Single and paired substitutions in a minibinder against a TatD family deoxyribonuclease

The target is a bacterial TatD family deoxyribonuclease.

Target sequence: MDKYTDEELVGVLETIERQRILTFGVSIDVPSFVRTEKIATRSEFVVPSFGVHPWEAPAYANAIDDLDGCVERSPMIGEIGLDYRFVEDERLYPAQRQVFERLLDLARDQDKIVSVHCTGAERDTADHLARSGIDRGIIHWYSGPLDILGQLIETGLMFSVGVEVLRSDHIRDVARAIPADRLLTETDNPGGLRWLTGETGYPALIGDILDELSDVRGVIRNELLATVRNNMTRLIENDAHLRPWLAKLDA

Starting minibinder sequence: NYEGMTPKEQYMEYARSEIPFLIKMLAEAKEELKNSDDEEERFEHEQIIIHAEGFIAHLRKKLEELENS

Predicted complex (target, then binder):
């Protein structure tokens, strides 16, 4: 959300409002969240989400208690996690783990869903999630080993499948292995996560992803769409923090 | 180890040290993409390029903001 220019943002917010697209505006640090909170005042369907992306963790590891206020204000937590692919210096990994652990503890204690990034760090991410007691959240675009996918499935979290399924046999194998009751779809674009509106329309790219998932899993498209919508509904329908936005969708 | 630095100084040192690694990663991915005809391998390198370019741009923007604060 905070990556849009002011001009682009007007059009994006008009589309979100018109199509009643529940949108999770994830953030990467404190300034990103503050901007996202401001954007969220301009739409009834944008949920601001506080997170410290692993790329930003070094800025917060020595000031970790400063995160508590943002977490308290945030209805959900994301984007958080570990990235050992694009942060190659292993000396920075303890900072990522410290920030990730703190945000998981706060999310658990406040009963908030999480959106998790784990590029190149899939085993450590699975271990942290298992220890955290988190059982409500989304693993964003999982591309790691199938054996670690098995560990993550045991946590109860949902898995979002994106454009990679169109071009990667490995991601097709991942998509085949995800249990039906844990499957979500999304595009990774500036608009955030967009899938709750299955009745009003969605970007053509999500249609292509649904067609590929239909082929990979051997189910018809309308059944797959219903499954994804039911999974998202089940994730959020009884969430005390998201209830104000859900009430707007029902109105 | 960033001992003795303020949070601002720590981030700036991190960003300045990370950008050269990302520039190298970006250059290597671009070279591999030029020489590959395998669709899945090409997609992998395309994703590396997108993420590395985005991360470099992000770190440069953060450095500019901190230098002007």
């Amino acid at each position: 959300m905070d990556k849009y220019t002011d001009e682009e943002l007007v059009g994006v917010l008009e589309t979100i409002e018109r199509q009643r697209i529940l949108t999770f505006g994830v953030s990467i640090d404190v300034p990103s969240f503050v901007r996202t909170e401001k954007i969220a005042t301009r739409s009834e369907f944008v949920v601001p989400s506080f997170g410290v992306h692993p790329w930003e963790a070094p800025a917060y590891a020595n000031a970790i208690d400063d995160l508590d206020g943002c977490v308290e204000r945030s209805p959900m937590i994301g984007e958080i996690g570990l990235d050992y692919r694009f942060v190659e210096d292993e000396r920075l990994y303890p900072a990522q783990r410290q920030v990730f652990e703190r945000l998981l503890d706060l999310a658990r204690d406040q009963d908030k869903i999480v959106s998790v990034h784990c590029t190149g760090a899939e085993r450590d991410t699975a271990d942290h999630l298992a220890r955290s007691g988190i059982d409500r959240g989304i693993i964003h675009w999982y591309s790691g080993p199938l054996d670690i996918l098995g560990q993550l499935i045991e946590t109860g979290l949902m898995f979002s499948v994106g454009v990679e399924v169109l071009r990667s046999d490995h991601i097709r194998d991942v998509a085949r292995a995800i249990p039906a009751d844990r499957l979500l779809t999304e595009t990774d674009n500036p608009g955030g996560l967009r899938w709750l509106t299955g009745e009003t329309g969605y970007p053509a790219l999500i249609g292509d992803i649904l067609d590929e998932l239909s082929d990979v899993r051997g189910v018809i498209r309308n059944e797959l769409l219903a499954t994804v919508r039911n999974n998202m509904t089940r994730l959020i329908e009884n969430d005390a923090h998201l209830r104000p936005w859900l009430a707007k969708l029902d109105a | 180890n960033y001992e003795g630095m303020t949070p601002k100084e720590q981030y700036m040192e991190y960003a300045r040290s990370e950008i050269p690694f990302l520039i190298k990663m970006l250059a290597e991915a671009k070279e591999e993409l030029k020489n590959s005809d395998d669709e899945e391998e090409r997609f992998e390198h395309e994703q590396i390029i997108i993420h590395a370019e985005g991360f470099i741009a992000h770190l440069r923007k953060k450095l500019e903001e901190l230098e002007n604060s």

All structures here are predicted, and every change in binding is a computational model's judgement of them, not a measurement.

In the first trial, variant A52F shows a predicted loss in affinity. Ala52, on the binder's second helix, only grazes the target's Phe86, and with phenylalanine there the binder cannot be placed with confidence. The position probably has too little room for an aromatic ring.

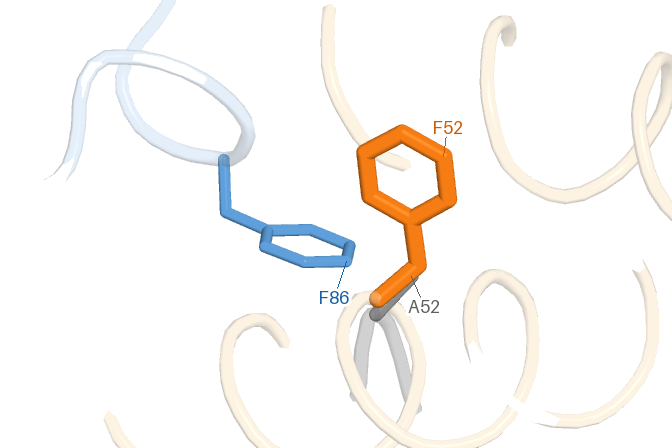
A52F, laid onto the earlier design's pose beside target Phe86, with the old side chain in gray, the new one in orange and the target in blue. Only one of the repeated predictions is pictured each time, with dashes for its possible hydrogen bonds; a bond that most other predictions lack is treated as absent in the text.

Introduced into the incumbent, the best design so far and still the starting one, M25Q impairs predicted binding. Met25 on the binder's first helix rests against target Phe86, whereas the variant has no reliable pose. A polar amide is likely a poorer partner for that ring than methionine.

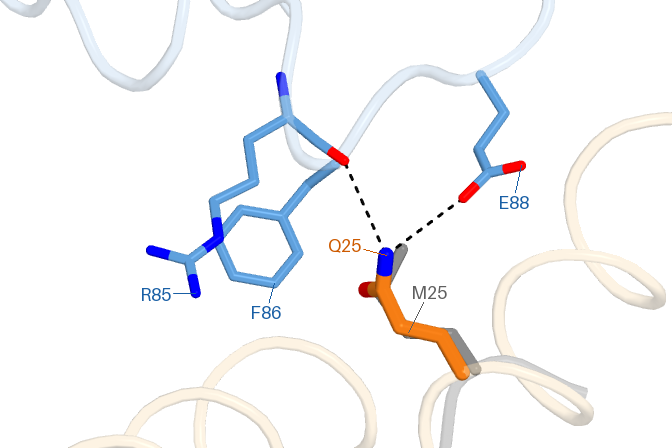
M25Q, with target Arg85, Phe86 and Glu88.

The F43W substitution is predicted to hurt binding. The binder's Phe43, on the second helix, lies against target Glu164 and Arg167, and tryptophan leaves the docking uncertain. Since both side chains are aromatic, size or shape may be the obstacle.

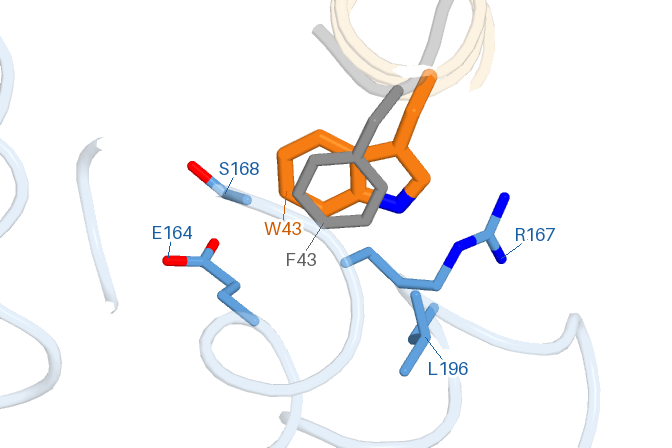
F43W, with target Glu164, Arg167, Ser168 and Leu196.

A variant combining E46S and F55M loses modelled affinity. On the incumbent's second helix, Glu46 forms a salt bridge with target Arg167, and Phe55 nestles among target Trp55, Phe86 and Val87. The variant gives up both a charge and a ring and yields no trustworthy complex, so either substitution could be responsible.

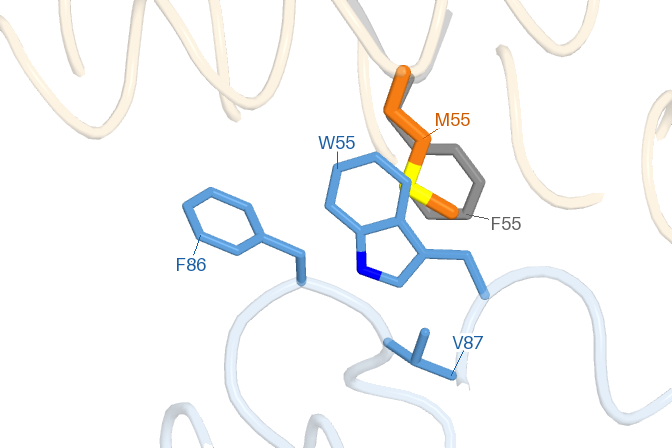
F55M, with target Trp55, Phe86 and Val87.

Made together on the first helix, Q10T and S17R boost predicted binding. The binder's Gln10 hydrogen-bonds to target Asn62, while its replacement, Thr10, leans on target Pro58, a plausible partner for threonine's methyl group. Binder Ser17 has no lasting contact, and Arg17 approaches the like charge of target Arg91. Elsewhere, binder Tyr2 gains a hydrogen bond to target Asp89. Neither substitution can be credited alone, and both pass into the incumbent.

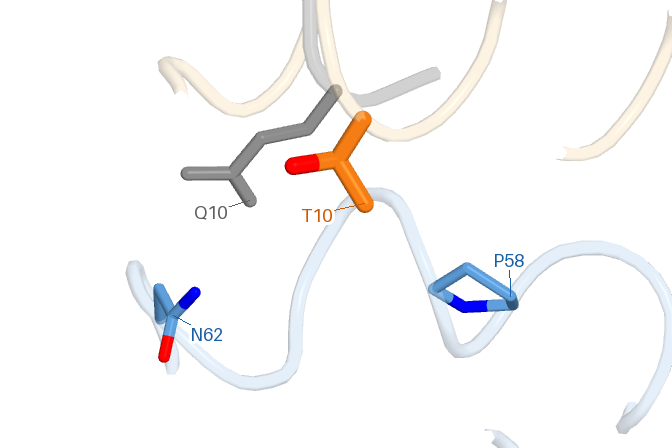
Q10T, with target Pro58 and Asn62.

The E40S substitution helps computed binding and is carried forward. Glu40, on the binder's second helix, hydrogen-bonds to target Ser168 and the backbone of His170, but holds its negative charge near target Asp169. Serine instead fits against Asp169 and bonds to its backbone. The gain plausibly comes from removing repulsion while retaining a polar contact.

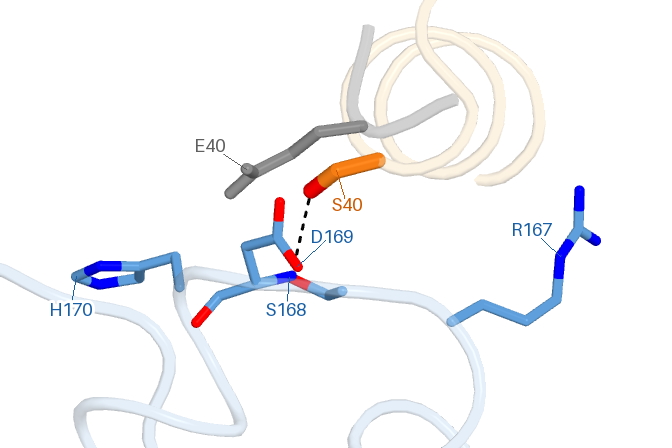
E40S, with target Arg167, Ser168, Asp169 and His170.

Pairing M5A with A52P gives a large predicted loss in affinity. The binder's Met5, in a loop, only brushes target Asn62, as its Ala52 does target Phe86, and the variant finds no convincing pose. Such light contacts explain little. Proline probably disrupts the second helix, although this trial does not isolate it.

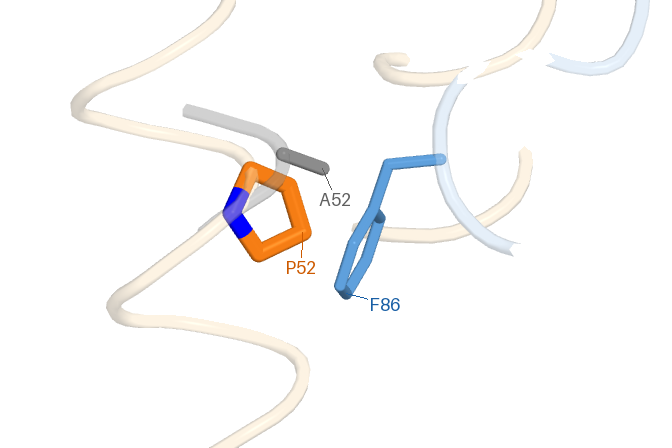
A52P, with target Phe86.

Placed in the incumbent, H58Y weakens modelled binding. Like histidine, tyrosine at this second-helix position touches and hydrogen-bonds to target Glu56, and it also reaches target Ile28. However, binder Phe55 loses contact with target Val87, and binder Lys62 loses its salt bridge to Glu56. The longer side chain seems to be accommodated at its neighbours' expense.

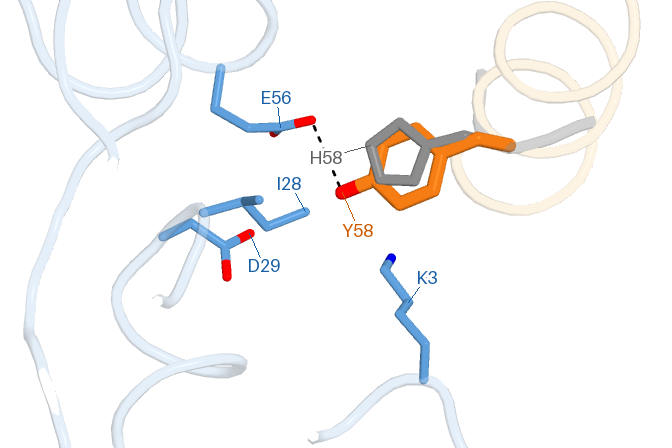
H58Y, with target Lys3, Ile28, Asp29 and Glu56.

The Y14R substitution is predicted to hurt binding severely. Tyr14, on the binder's first helix, hydrogen-bonds to the backbone of target Trp55 and lies against target Pro58 and Leu92. With arginine the binder docks differently, contacting target Ala59 and Tyr60 and forming a salt bridge with target Asp66. These contacts apparently cannot replace an aromatic anchor for the original pose.

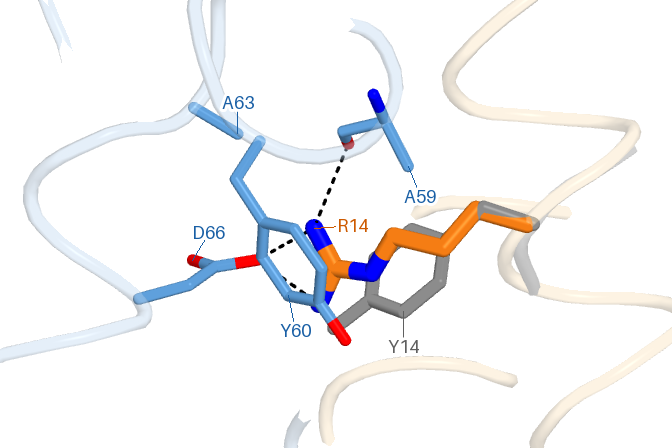
Y14R, with the old binder laid onto the new pose, beside target Ala59, Tyr60, Ala63 and Asp66.

Variant M25N shows a loss in computed affinity. Where binder Met25 packs against target Phe86, the shorter asparagine scarcely reaches that ring or the adjacent Arg85. Taken with M25Q, this suggests that the position needs a nonpolar side chain.

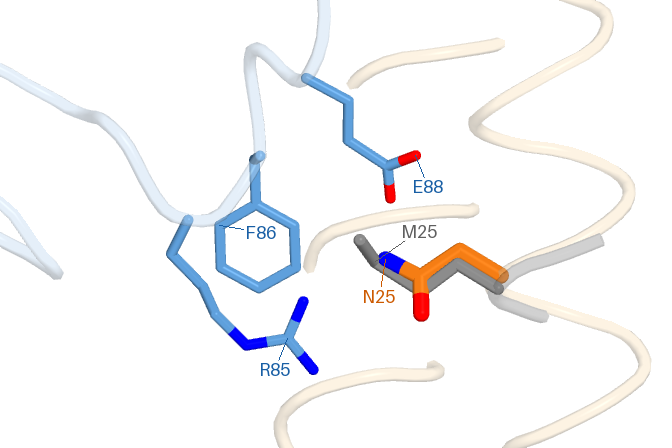
M25N, with target Arg85, Phe86 and Glu88.

Swapped into the incumbent, R17W sharply impairs predicted binding. In this incumbent, Arg17 forms a salt bridge with target Asp89 despite its proximity to target Arg91. Tryptophan merely rests on Asp89. The lost charge pair may contribute, as may the placing of a bulky ring on a charged loop.

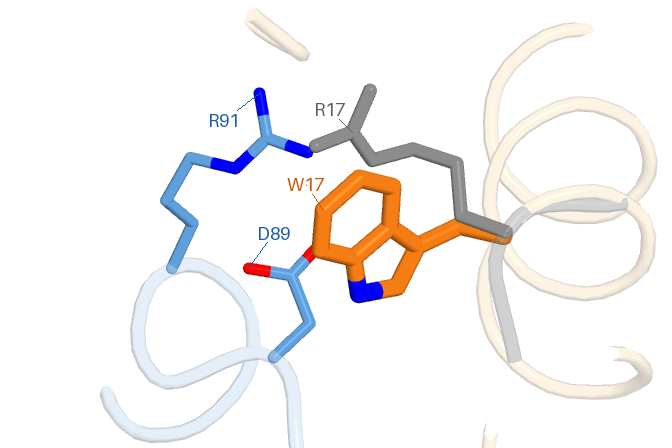
R17W, with target Asp89 and Arg91.

The Y11L substitution hurts binding in the model. Tyr11, on the binder's first helix, hydrogen-bonds to target Glu56 and lies across both that residue and target Ala59. Leucine hardly meets either, presumably because it lacks the reach and the hydroxyl of tyrosine.

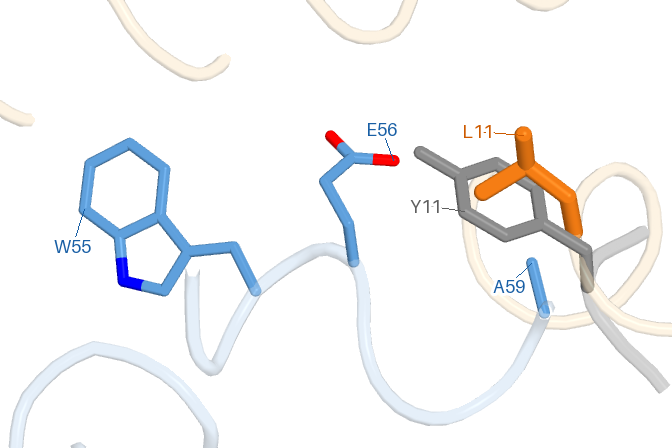
Y11L, with target Trp55, Glu56 and Ala59.

Variant E18N shows a large predicted gain in affinity and becomes the incumbent. Glu18, on the binder's first helix, simply leans on target Val87, whereas asparagine hydrogen-bonds to the backbone of target Phe86 and Glu88. Binder Tyr14 also gains packing against Val87, and binder Phe21 against Phe86. A short, neutral amide can both donate and accept hydrogen bonds, which probably lets the helix settle closer to this partly acidic loop.

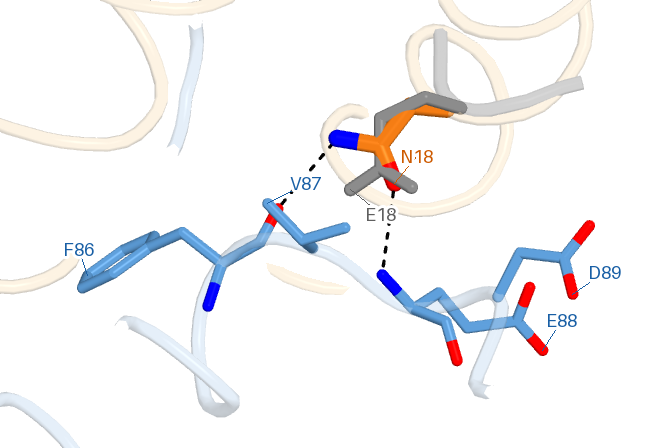
E18N, with target Phe86, Val87, Glu88 and Asp89.

In the new incumbent, L22P greatly weakens computed binding. The binder's Leu22 sits against target Phe86, while proline keeps no consistent contact and is likely to distort the first helix. A salt bridge regained between binder Arg17 and target Asp89 does not compensate.

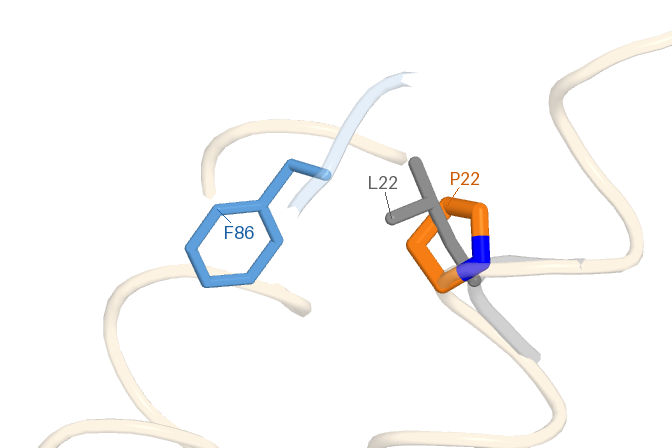
L22P, with target Phe86.

Together, N1R and R17H are about neutral for predicted binding, and the incumbent stands. At the binder's terminus, Asn1 skims target Asp89 and Arg91, and Arg1 only the latter. Binder His17 sheds arginine's like-charge encounter with Arg91 and just reaches target Glu88, while binder Asp38 comes near the like charge of target Asp169. These effects may be small or may cancel.

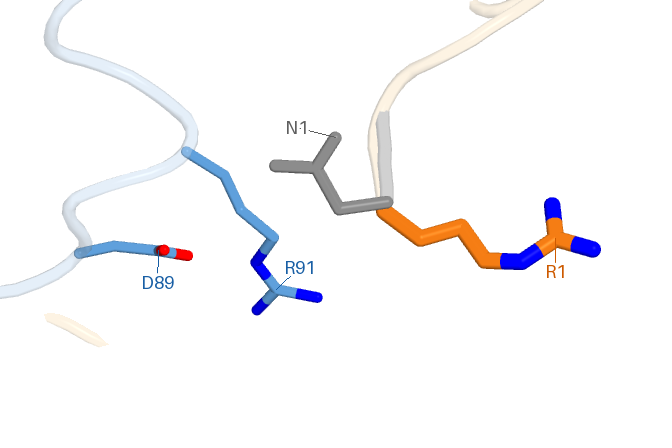
N1R, with target Asp89 and Arg91.

Variant Y11R suffers a large loss in modelled affinity. Arginine might be expected to pair with target Glu56, to which binder Tyr11 hydrogen-bonds, but it lies against target Ala59 instead, and binder Lys62 also loses its bridge to Glu56. As with leucine, the result suggests that tyrosine's particular shape and hydroxyl matter here.

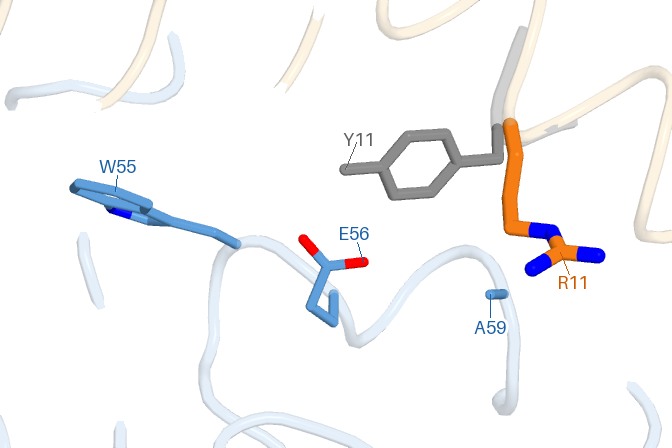
Y11R, with target Trp55, Glu56 and Ala59.

Introduced together, N1Q and N18H strongly impair predicted binding. Binder Gln1 gains a backbone-to-backbone hydrogen bond with target Arg91. Binder His18 keeps the bond to the backbone of target Phe86 and touches target Val87, but loses the bond to target Glu88. The binder's Tyr14 also parts from Val87, and its Phe21 and Leu22 from Phe86. The larger histidine may push the helix off the loop, though its effect is not isolated.

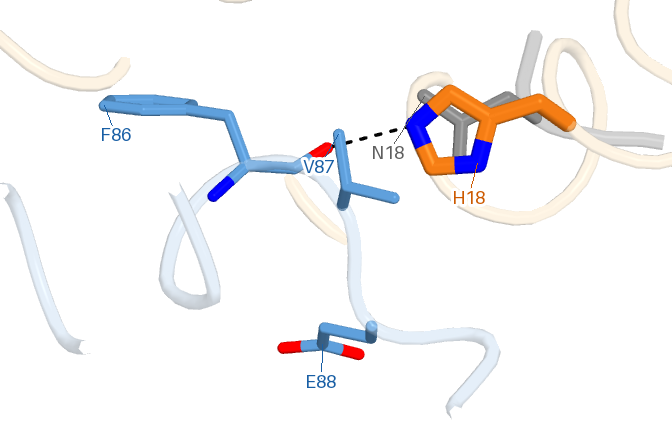
N18H, with target Phe86, Val87 and Glu88.

The E46D substitution leaves computed binding essentially unchanged and is not retained. Aspartate at this binder position preserves the salt bridge with target Arg167, whose flexible side chain presumably accommodates either length of acid.

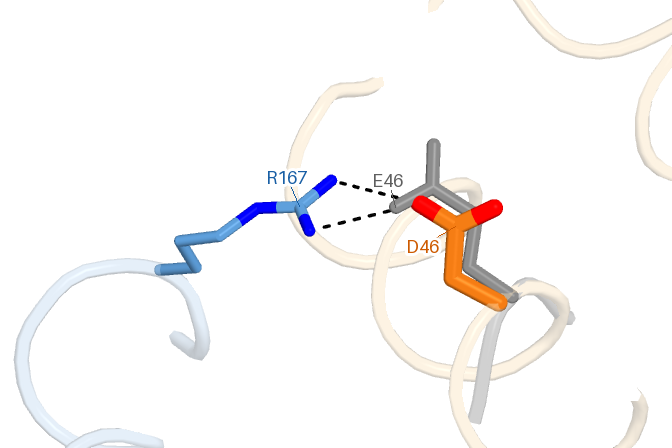
E46D, with target Arg167.

The best design overall carries Q10T, S17R, E18N and E40S. It is predicted to bind far better than the starting design, and its interface is modelled with confidence.

Final sequence: NYEGMTPKETYMEYARRNIPFLIKMLAEAKEELKNSDDESERFEHEQIIIHAEGFIAHLRKKLEELENS

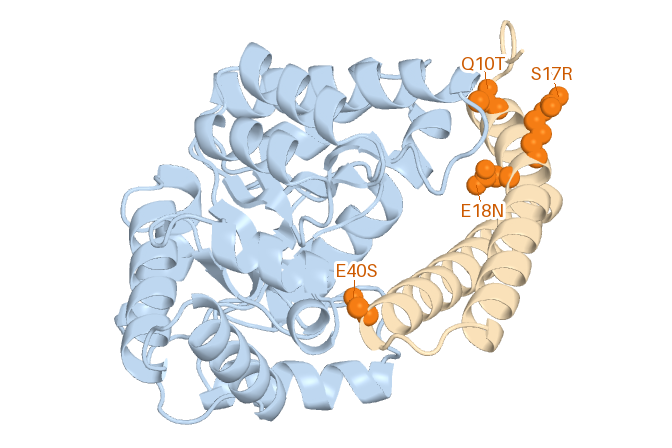
The final complex, with the target in pale blue, the binder in pale orange and the side chains that differ from the start as orange spheres.

The predictions favor a binder that fits closely around the target loop from Arg85 to Asp89. Asparagine at binder position 18 bonds to the loop's backbone, while the binder's nonpolar Phe21, Leu22, Met25 and Phe55 gather around target Phe86. Against the target's Trp55, Glu56 and Pro58, they favor tyrosines at binder positions 11 and 14 and histidine at 58, with Lys62 supplying salt bridges. Near target Arg167 and Asp169, they favor phenylalanine over tryptophan at binder position 43 and a small, neutral, polar residue at 40, and they accept either acid at 46.

The same predictions argue against proline within the binder's helices, added bulk at positions 43, 52 and 58 and probably 18, tryptophan at 17, polar amides at 25, and glutamate at 18 or 40, where it faces acidic target loops. They also disfavor exchanging Tyr11 or Tyr14 of the binder for arginine, even with a target acid nearby.